Antibody side-chain swaps against ribosomal protein bS20

The target is small ribosomal subunit protein bS20 from an Acidobacteriota bacterium.

Target sequence: MANIKSAAKKARRDVKARLRNRGSRSSLKTQLKSFDALILSGNRAEALKLLPAIFGLVDRAQKTGLIHKNAANRKKSRLSIKVKKLK

Starting antibody Fv, numbered sequentially along each chain: VH: EVQLVQSGGGLVQPGRSLRLSCTASGFTFGFYFMSWVRQAPGKGLEWVGFITFKPLDYTTEYAASVKGRFTISRDDSKSIAYLQMNSLKTEDTAVYYCTRWNPANHYWGQGTLVTVSS VL: DVVMTQSPLSLPVTPGEPASISCRSSQSLVNSNGVNFLDWYLQKPGQSPQLLIYLGSNRASGVPDRFSGSGSGTDFTLKISRVEAEDVGVYYCMQNLYISDYTFGPGTKVDIK

The predicted pose of the binder on its target:
Amino acid sequence: MANIKSAAKKARRDVKARLRNRGSRSSLKTQLKSFDALILSGNRAEALKLLPAIFGLVDRAQKTGLIHKNAANRKKSRLSIKVKKLK
Amino acid sequence: EVQLVQSGGGLVQPGRSLRLSCTASGFTFGFYFMSWVRQAPGKGLEWVGFITFKPLDYTTEYAASVKGRFTISRDDSKSIAYLQMNSLKTEDTAVYYCTRWNPANHYWGQGTLVTVSS
Amino acid sequence: DVVMTQSPLSLPVTPGEPASISCRSSQSLVNSNGVNFLDWYLQKPGQSPQLLIYLGSNRASGVPDRFSGSGSGTDFTLKISRVEAEDVGVYYCMQNLYISDYTFGPGTKVDIK
Repeated sequence: MANIKSAAKKARRDVKARLRNRGSRSSLKTQLKSFDALILSGNRAEALKLLPAIFGLVDRAQKTGLIHKNAANRKKSRLSIKVKKLK
Repeated sequence: EVQLVQSGGGLVQPGRSLRLSCTASGFTFGFYFMSWVRQAPGKGLEWVGFITFKPLDYTTEYAASVKGRFTISRDDSKSIAYLQMNSLKTEDTAVYYCTRWNPANHYWGQGTLVTVSS
Repeated sequence: DVVMTQSPLSLPVTPGEPASISCRSSQSLVNSNGVNFLDWYLQKPGQSPQLLIYLGSNRASGVPDRFSGSGSGTDFTLKISRVEAEDVGVYYCMQNLYISDYTFGPGTKVDIK
């Protein structure tokens, strides 16, 4: 027979975590998308100034558990590659 | 917890050289730019320069007042940023700060006094 | 060269009251995408500087919401909605748009009356 109490407790924890993260994740994704657009449309000098701002947001999101370490590292690597290609 | 611990500094005659060190801990050093800022005694803040990281080929930028005399470098394996100061002038006398150049960064080093005097 | 100015240079305050610091740049700090490359720092007595506001209006991590930044282009304002005793120190604006000429303002010393 299934552990109905244990499953219910897990479901409540999962809902609480999703609600806490949903608003923050959406705001971070919007900010990262906005900064990606700025990087793609700007010159290298401006991108060098914006890149640390984005990295700060990613670090905060990782520290607060909004994104995993691997996702944070991928975002940083992808952004750096884009900036390196700019003139 | 992020820490930036500075070393080097001291009293030196004009025309001489010094190298400042900034040892980082508590974060993945290779993913961050490092900056130097100085403050002459009783004066305001002056940006010195920055160094990027490996994905950007460790490019550097300098304030006009130090370009050609100062060199910023880093050793990612040791998590240390360096400021090499050559041909020092009396106007280079200041407290020198290293900082992790990041808008969420509350982390500056403790400052290192460099005095350039005959 | 970019010239940064601040007003006032000295600001006596009473705890619990609002405070406002102005920063002006001789050249525009807004880029073609509307991003303002203007930061605010606080240096408390005997301490290293700390970042308060970046890119015109974004609070740095751990900065209380009583601090806010506004303005665009050449004119920027830092506001403290209710000054606390721990807010004393020197406030600097800094432009970081012009890459070889990053420039701090002269500072505004905030003291308790």

All structures and effects here are computed predictions, and none has been confirmed by experiment.

1. Q: Is heavy-chain N102S predicted to weaken binding? A: Yes, it is. In the starting design, this CDR-H3 asparagine only grazes target P52, F55, G56 and D59. With the shorter serine, the antibody cannot be placed reliably on the target. Such faint contacts do not explain the loss, and the starting design remains the current lead.

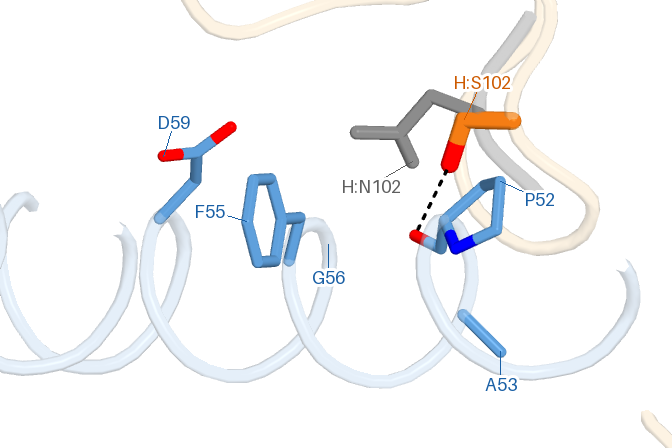
Heavy-chain N102S near target P52, F55, G56 and D59, with the old side chain gray, the new one orange and target residues blue. Dashes in these pictures mark polar contacts in a single prediction; the text counts only contacts that most of the models share.

2. Q: Is the light-chain N33F mutant predicted to bind more strongly? A: No, it appears to bind more weakly, so the swap is dropped. N33, in CDR-L1, rests against target L38 and hydrogen-bonds to target S41. Phenylalanine is bulkier and its side chain cannot make that bond. Either difference may matter, but the mutant's position is too uncertain to tell.

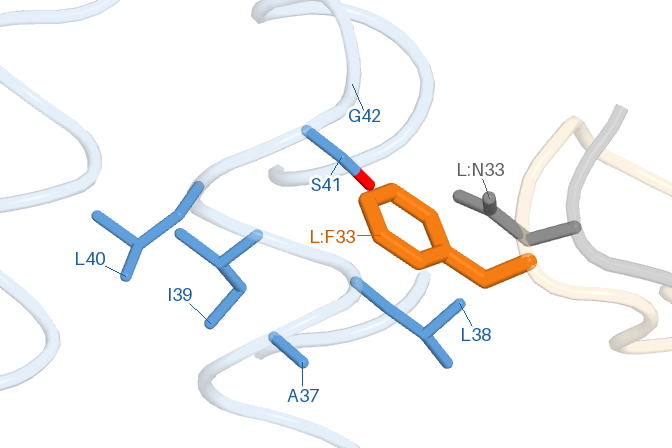
Light-chain N33F laid onto the earlier pose, near target L38, S41 and G42.

3. Q: Can light-chain N33S/F37A be regarded as beneficial for engaging the target? A: No, the pair is predicted to be detrimental and is discarded. Serine shortens the side chain that reaches target L38 and S41. Alanine removes a CDR-L1 ring that lies against target E46, K49 and L50. No dependable arrangement of the complex emerges, and the blame cannot be divided between the swaps.

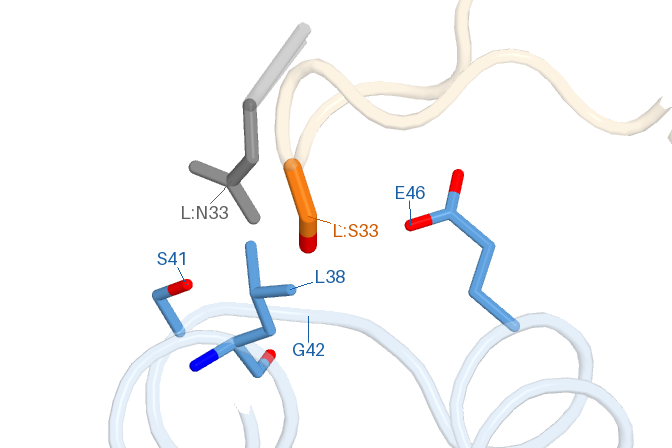
Light-chain N33S laid onto the earlier pose, near target L38, S41, G42 and E46.

4. Q: True or false: with light-chain N96M, predicted binding falls below that of the current lead. A: False; it is predicted to bind far better, and this mutant becomes the current lead. The CDR-L3 asparagine only brushes target K49, whereas M96 hydrogen-bonds to it through the backbone. Heavy-chain P55 gains contact with target S77, and both heavy-chain L56 and light-chain I99 reach target L48. Heavy-chain F33 loses target L48, and heavy-chain W101 loses target K49. Since the new bond does not use the side chain, methionine probably helps indirectly, by changing how the loops sit.

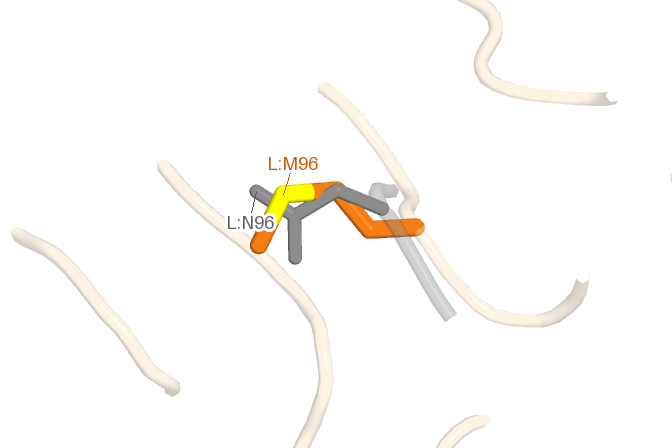
Light-chain N96M with the old binder laid onto the new pose, and no target residue close enough to be drawn.

5. Q: Would heavy-chain F33L with light-chain L97Q tighten or loosen the modelled grip? A: Loosen it, so neither is kept. F33, in CDR-H1, covers target L51, P52 and F55, while leucine finds no lasting contact. In CDR-L3, Q97 keeps the backbone hydrogen bond to target K49 and also bonds to it through its side chain. Heavy-chain L56 leaves target L48. The lost hydrophobic packing may outweigh the polar gain, though neither swap is tested alone.

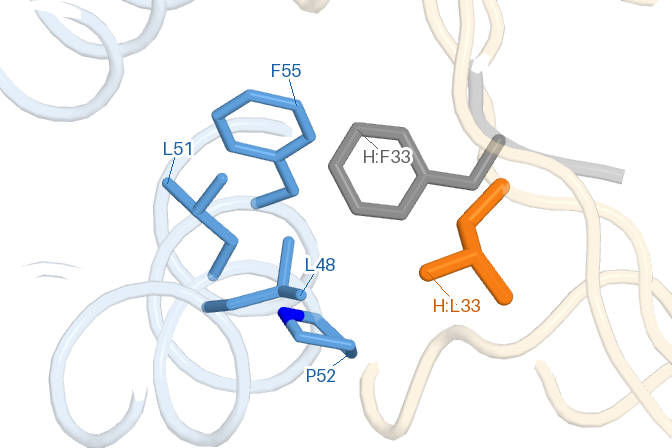
Heavy-chain F33L beside target L48, L51, P52 and F55.

6. Q: Is light-chain V35W likely to harm binding? A: No, it is likely neutral, and valine stays. V35, in CDR-L1, touches target L38. Tryptophan instead hydrogen-bonds to target S34 and lies against S34, L50 and I54. Heavy-chain L56 gains target V83, and light-chain L55 gains target A53. However, heavy-chain Y32 loses its packing with target D59 and its hydrogen bond to K76, and heavy-chain F53 leaves target S80. Gains and losses seem to cancel.

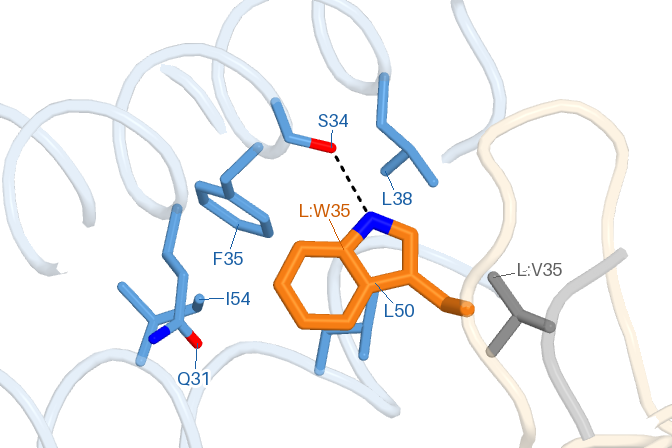
Light-chain V35W near target S34, L38, L50 and I54.

7. Q: Is light-chain Y102A predicted to weaken binding? A: Yes, severely, and it is rejected. This CDR-L3 tyrosine lies against target K49, whose long hydrocarbon stem suits an aromatic neighbor. Alanine leaves only a methyl group, and the modelled complex becomes unreliable. The ring may support both the lysine and the surrounding antibody loops.

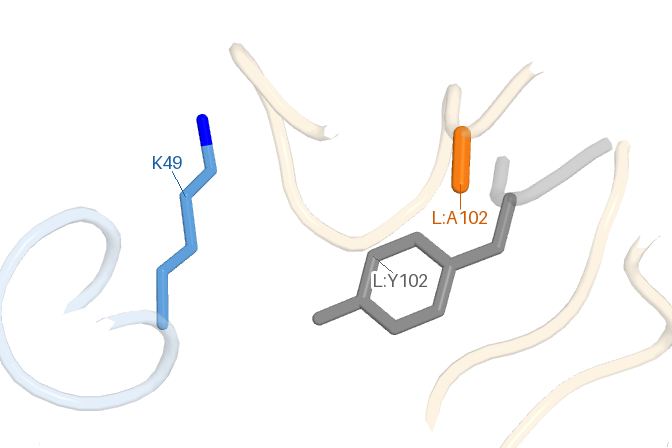
Light-chain Y102A beside target K49.

8. Q: Is the light-chain I99A mutant predicted to bind more strongly? A: No, it appears to bind more weakly, so isoleucine is retained. I99 extends from CDR-L3 to A45, L48 and K49 on a target helix. Alanine holds none of these consistently, which suggests that this spot needs a larger hydrophobic side chain.

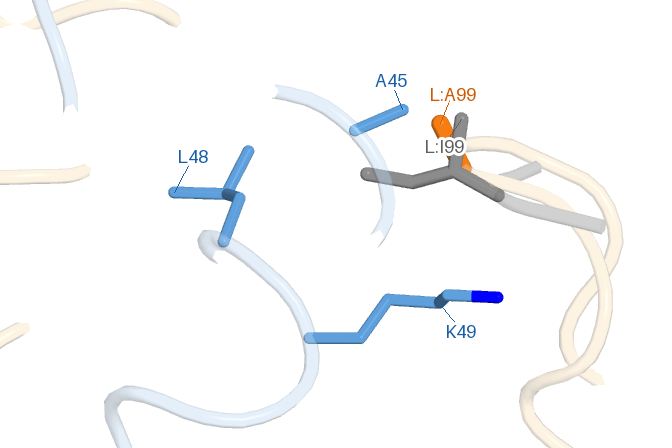
Light-chain I99A near target A45, L48 and K49.

9. Q: Can heavy-chain F31R be regarded as beneficial for engaging the target? A: No, it is predicted to be highly detrimental and is set aside. F31, in CDR-H1, rests against target N73. With arginine, no trustworthy placement is found. Losing the flat ring is one plausible cost, and bringing a positive charge near target R74 and K76 could add another.

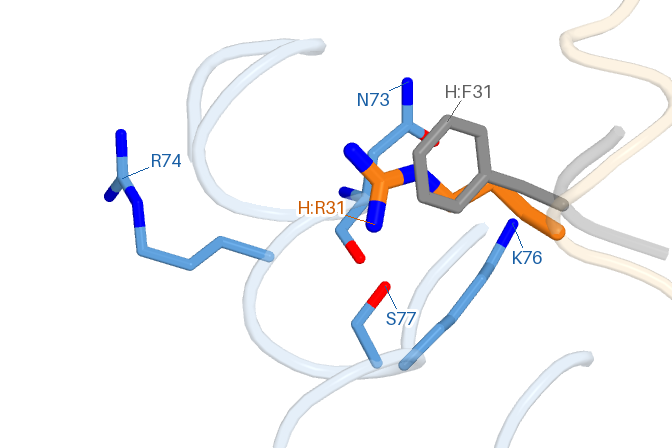
Heavy-chain F31R laid onto the earlier pose, near target N73, R74, K76 and S77.

10. Q: True or false: with light-chain Y102W, predicted binding falls below that of the current lead. A: True, it is predicted to bind less well, so tyrosine stays. Tryptophan only skims target K49, where tyrosine sits snugly. The loss is milder than with alanine, suggesting that a ring helps but that its size and shape also matter.

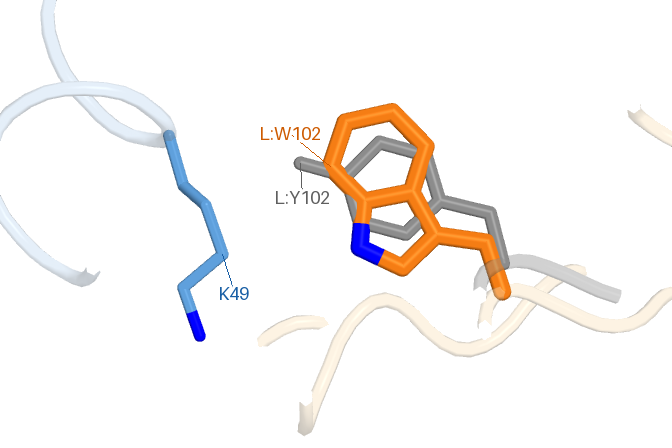
Light-chain Y102W beside target K49.

11. Q: Would light-chain F37E tighten or loosen the modelled grip? A: Loosen it greatly, and the swap is abandoned. F37 spans target E46, K49 and L50. Glutamate might in principle pair with the lysine, but the mutant has no well-defined position on the target. It removes the ring and puts a negative charge near target E46 and the hydrophobic L50. This site probably needs nonpolar bulk, consistent with the earlier mutant containing F37A.

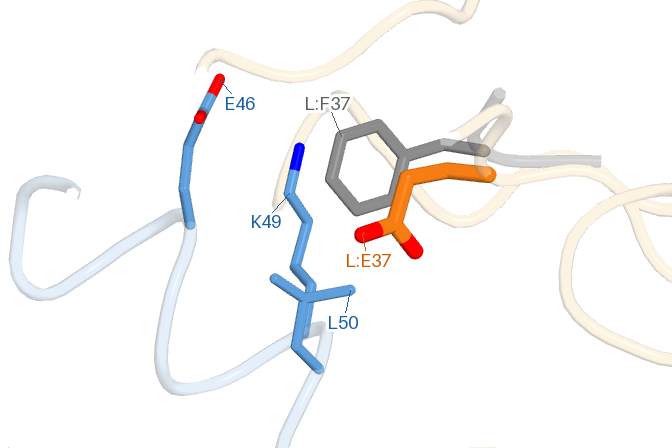
Light-chain F37E laid onto the earlier pose, near target E46, K49 and L50.

12. Q: Is light-chain S57I likely to harm binding? A: No, it is likely neutral and is not carried forward. Neither serine nor isoleucine at this CDR-L2 position stays in touch with the target, so the added hydrophobic surface seems to go unused. Heavy-chain F33 regains target L48 without an evident benefit.

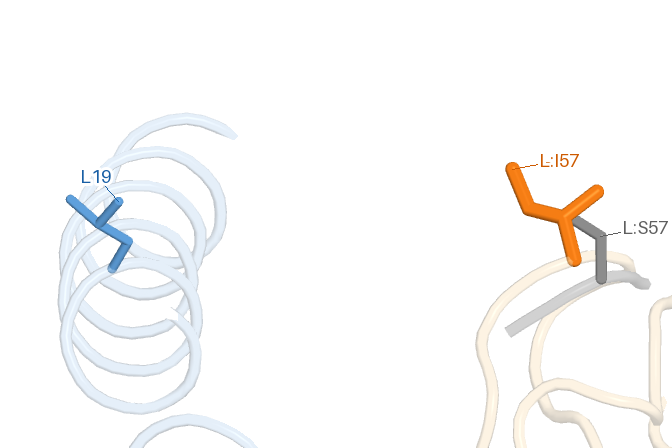
Light-chain S57I near target L19.

13. Q: Is heavy-chain P55L with light-chain I99L predicted to weaken binding? A: No, it is predicted to strengthen it, and this mutant becomes the current lead. In CDR-H2, proline touches target S77, while leucine reaches both S77 and S80. Light-chain L99 keeps isoleucine's contacts with target A45, L48 and K49. Heavy-chain F31, L56 and D57 gain packing with target S77, V83 and K84, respectively. A closer fit along this helical stretch may explain the gain, but neither swap can be credited alone.

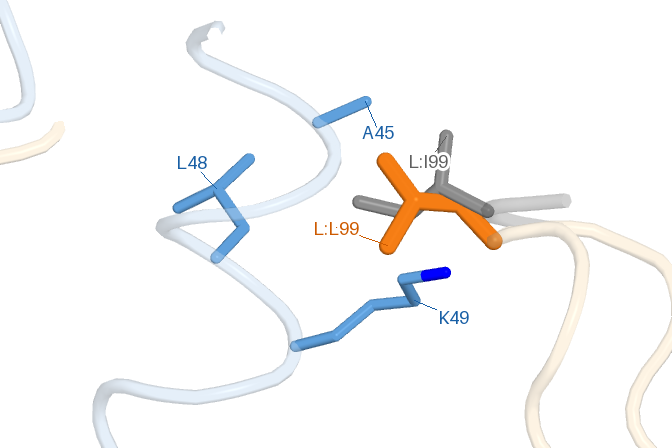
Light-chain I99L beside target A45, L48 and K49.

14. Q: Is the heavy-chain T59P/A104R mutant predicted to bind more strongly? A: No, it appears to bind more weakly, and both swaps are dropped. Position 59, in CDR-H2, hardly meets target R44 as either threonine or proline. In CDR-H3, arginine keeps alanine's contact with target G56 and adds L57, but comes close to the positively charged target R60. Heavy-chain Y32 also loses its packing with target D59. Charge repulsion is a plausible cause, although the proline may contribute.

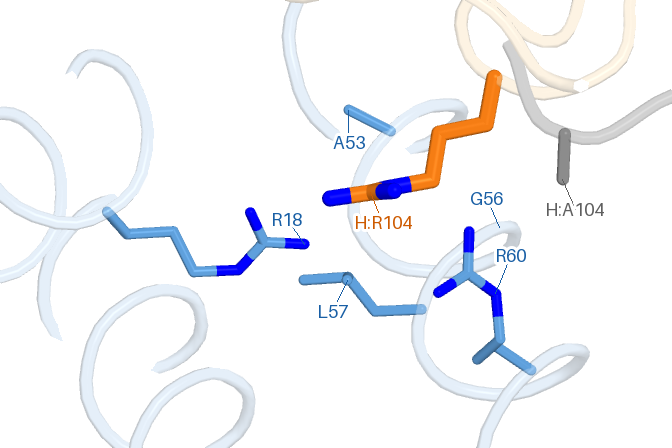
Heavy-chain A104R near target G56, L57 and R60, with the old binder laid onto the new pose.

15. Q: Can light-chain N31S be regarded as beneficial for engaging the target? A: No, it is predicted to be inconsequential, and asparagine stays. N31, in CDR-L1, hydrogen-bonds to target E46, which the shorter serine scarcely reaches. The bond seems to add little, perhaps because water can satisfy the same polar groups.

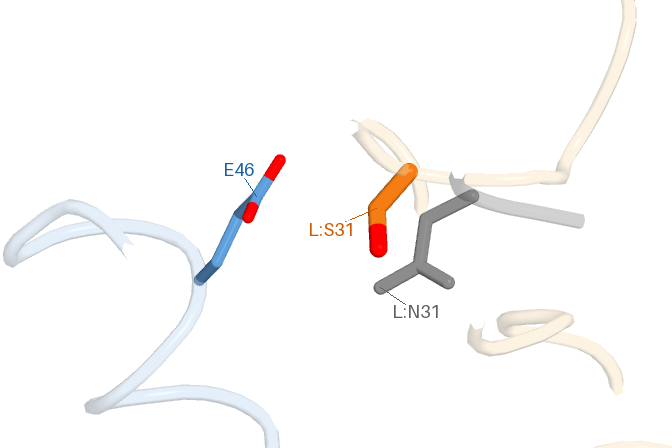
Light-chain N31S beside target E46.

16. Q: True or false: with heavy-chain L56I/N102S, predicted binding falls below that of the current lead. A: False; it is predicted to bind about as well, and the lead is unchanged. In CDR-H2, L56 touches target S80, V83 and K84, while isoleucine touches target L48 and S80. N102 now hydrogen-bonds to target D59, and serine bonds to the backbone of target G56 instead. Heavy-chain T59 gains a hydrogen bond to target R44. N102S alone was unfavorable in the starting design, so its effect seems to depend on the accompanying swaps.

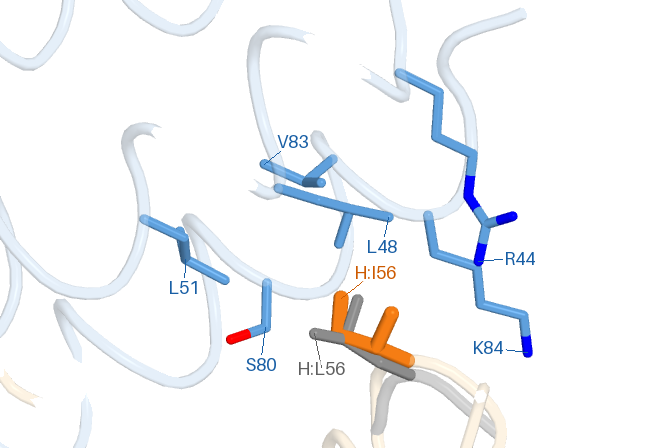
Heavy-chain L56I near target R44, L48, S80, V83 and K84.

17. Q: Would heavy-chain P103I/A104E tighten or loosen the modelled grip? A: Neither, likely, so the pair is not adopted. In CDR-H3, isoleucine extends proline's contact with target A53 to G56 and L57. Glutamate still touches target G56 and forms a salt bridge with R60. These added contacts bring no net gain, possibly because replacing the rigid proline or stripping water from the charges has a cost.

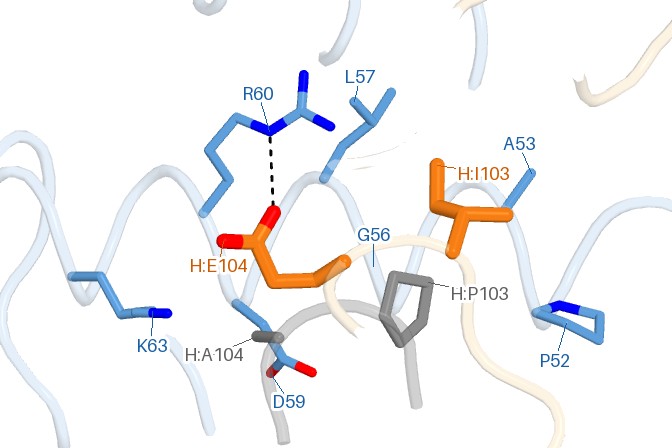
Heavy-chain P103I/A104E near target A53, G56, L57 and R60.

18. Q: Is heavy-chain F31S likely to harm binding? A: Yes, it is likely harmful, and phenylalanine stays. F31 now lies across target N73, K76 and S77. Serine loses these contacts and makes only a glancing one with target F55. Together with F31R, this suggests that the broad ring is useful even against polar residues.

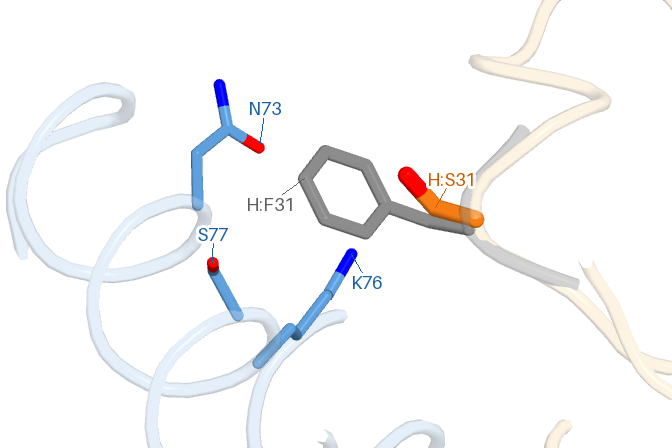
Heavy-chain F31S near target N73, K76 and S77.

The best design overall is mutant 13, carrying heavy-chain P55L and light-chain N96M/I99L. It is predicted to bind far better than the starting design, with moderate confidence in the modelled interface.

Final sequence: VH: EVQLVQSGGGLVQPGRSLRLSCTASGFTFGFYFMSWVRQAPGKGLEWVGFITFKLLDYTTEYAASVKGRFTISRDDSKSIAYLQMNSLKTEDTAVYYCTRWNPANHYWGQGTLVTVSS VL: DVVMTQSPLSLPVTPGEPASISCRSSQSLVNSNGVNFLDWYLQKPGQSPQLLIYLGSNRASGVPDRFSGSGSGTDFTLKISRVEAEDVGVYYCMQMLYLSDYTFGPGTKVDIK

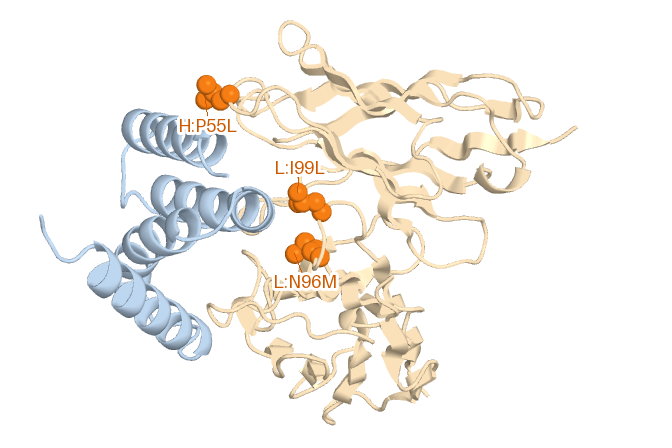
The whole final complex, with the target pale blue, the binder pale orange and the side chains that differ from the start shown as orange spheres.

On this target, the predictions favor aromatic and hydrophobic side chains laid along its helices. Target K49 is central. Light-chain F37 and L99 rest against it, the backbones of light-chain M96 and L97 hydrogen-bond to it, and tyrosine is the best option tried at nearby light-chain 102. Methionine at light-chain 96 gives the clearest gain, while light-chain 99 suits leucine or isoleucine. Light-chain 33 does best with its polar asparagine.

On the heavy chain, the predictions favor phenylalanine at 31, against target N73, K76 and S77, and probably at 33, against target L48, L51 and P52. Heavy-chain L55 and L56 cover the stretch from target S77 to K84. Heavy-chain Y32 hydrogen-bonds to target D59 and K76, and heavy-chain D57 forms a salt bridge with target K84, though neither is tested by a swap.

The predictions argue against replacing the contacting rings with small or charged side chains, shrinking light-chain 99, and probably placing a positive charge near target R60. Extra contacts alone, such as those from light-chain V35W or heavy-chain P103I/A104E, bring no predicted advantage.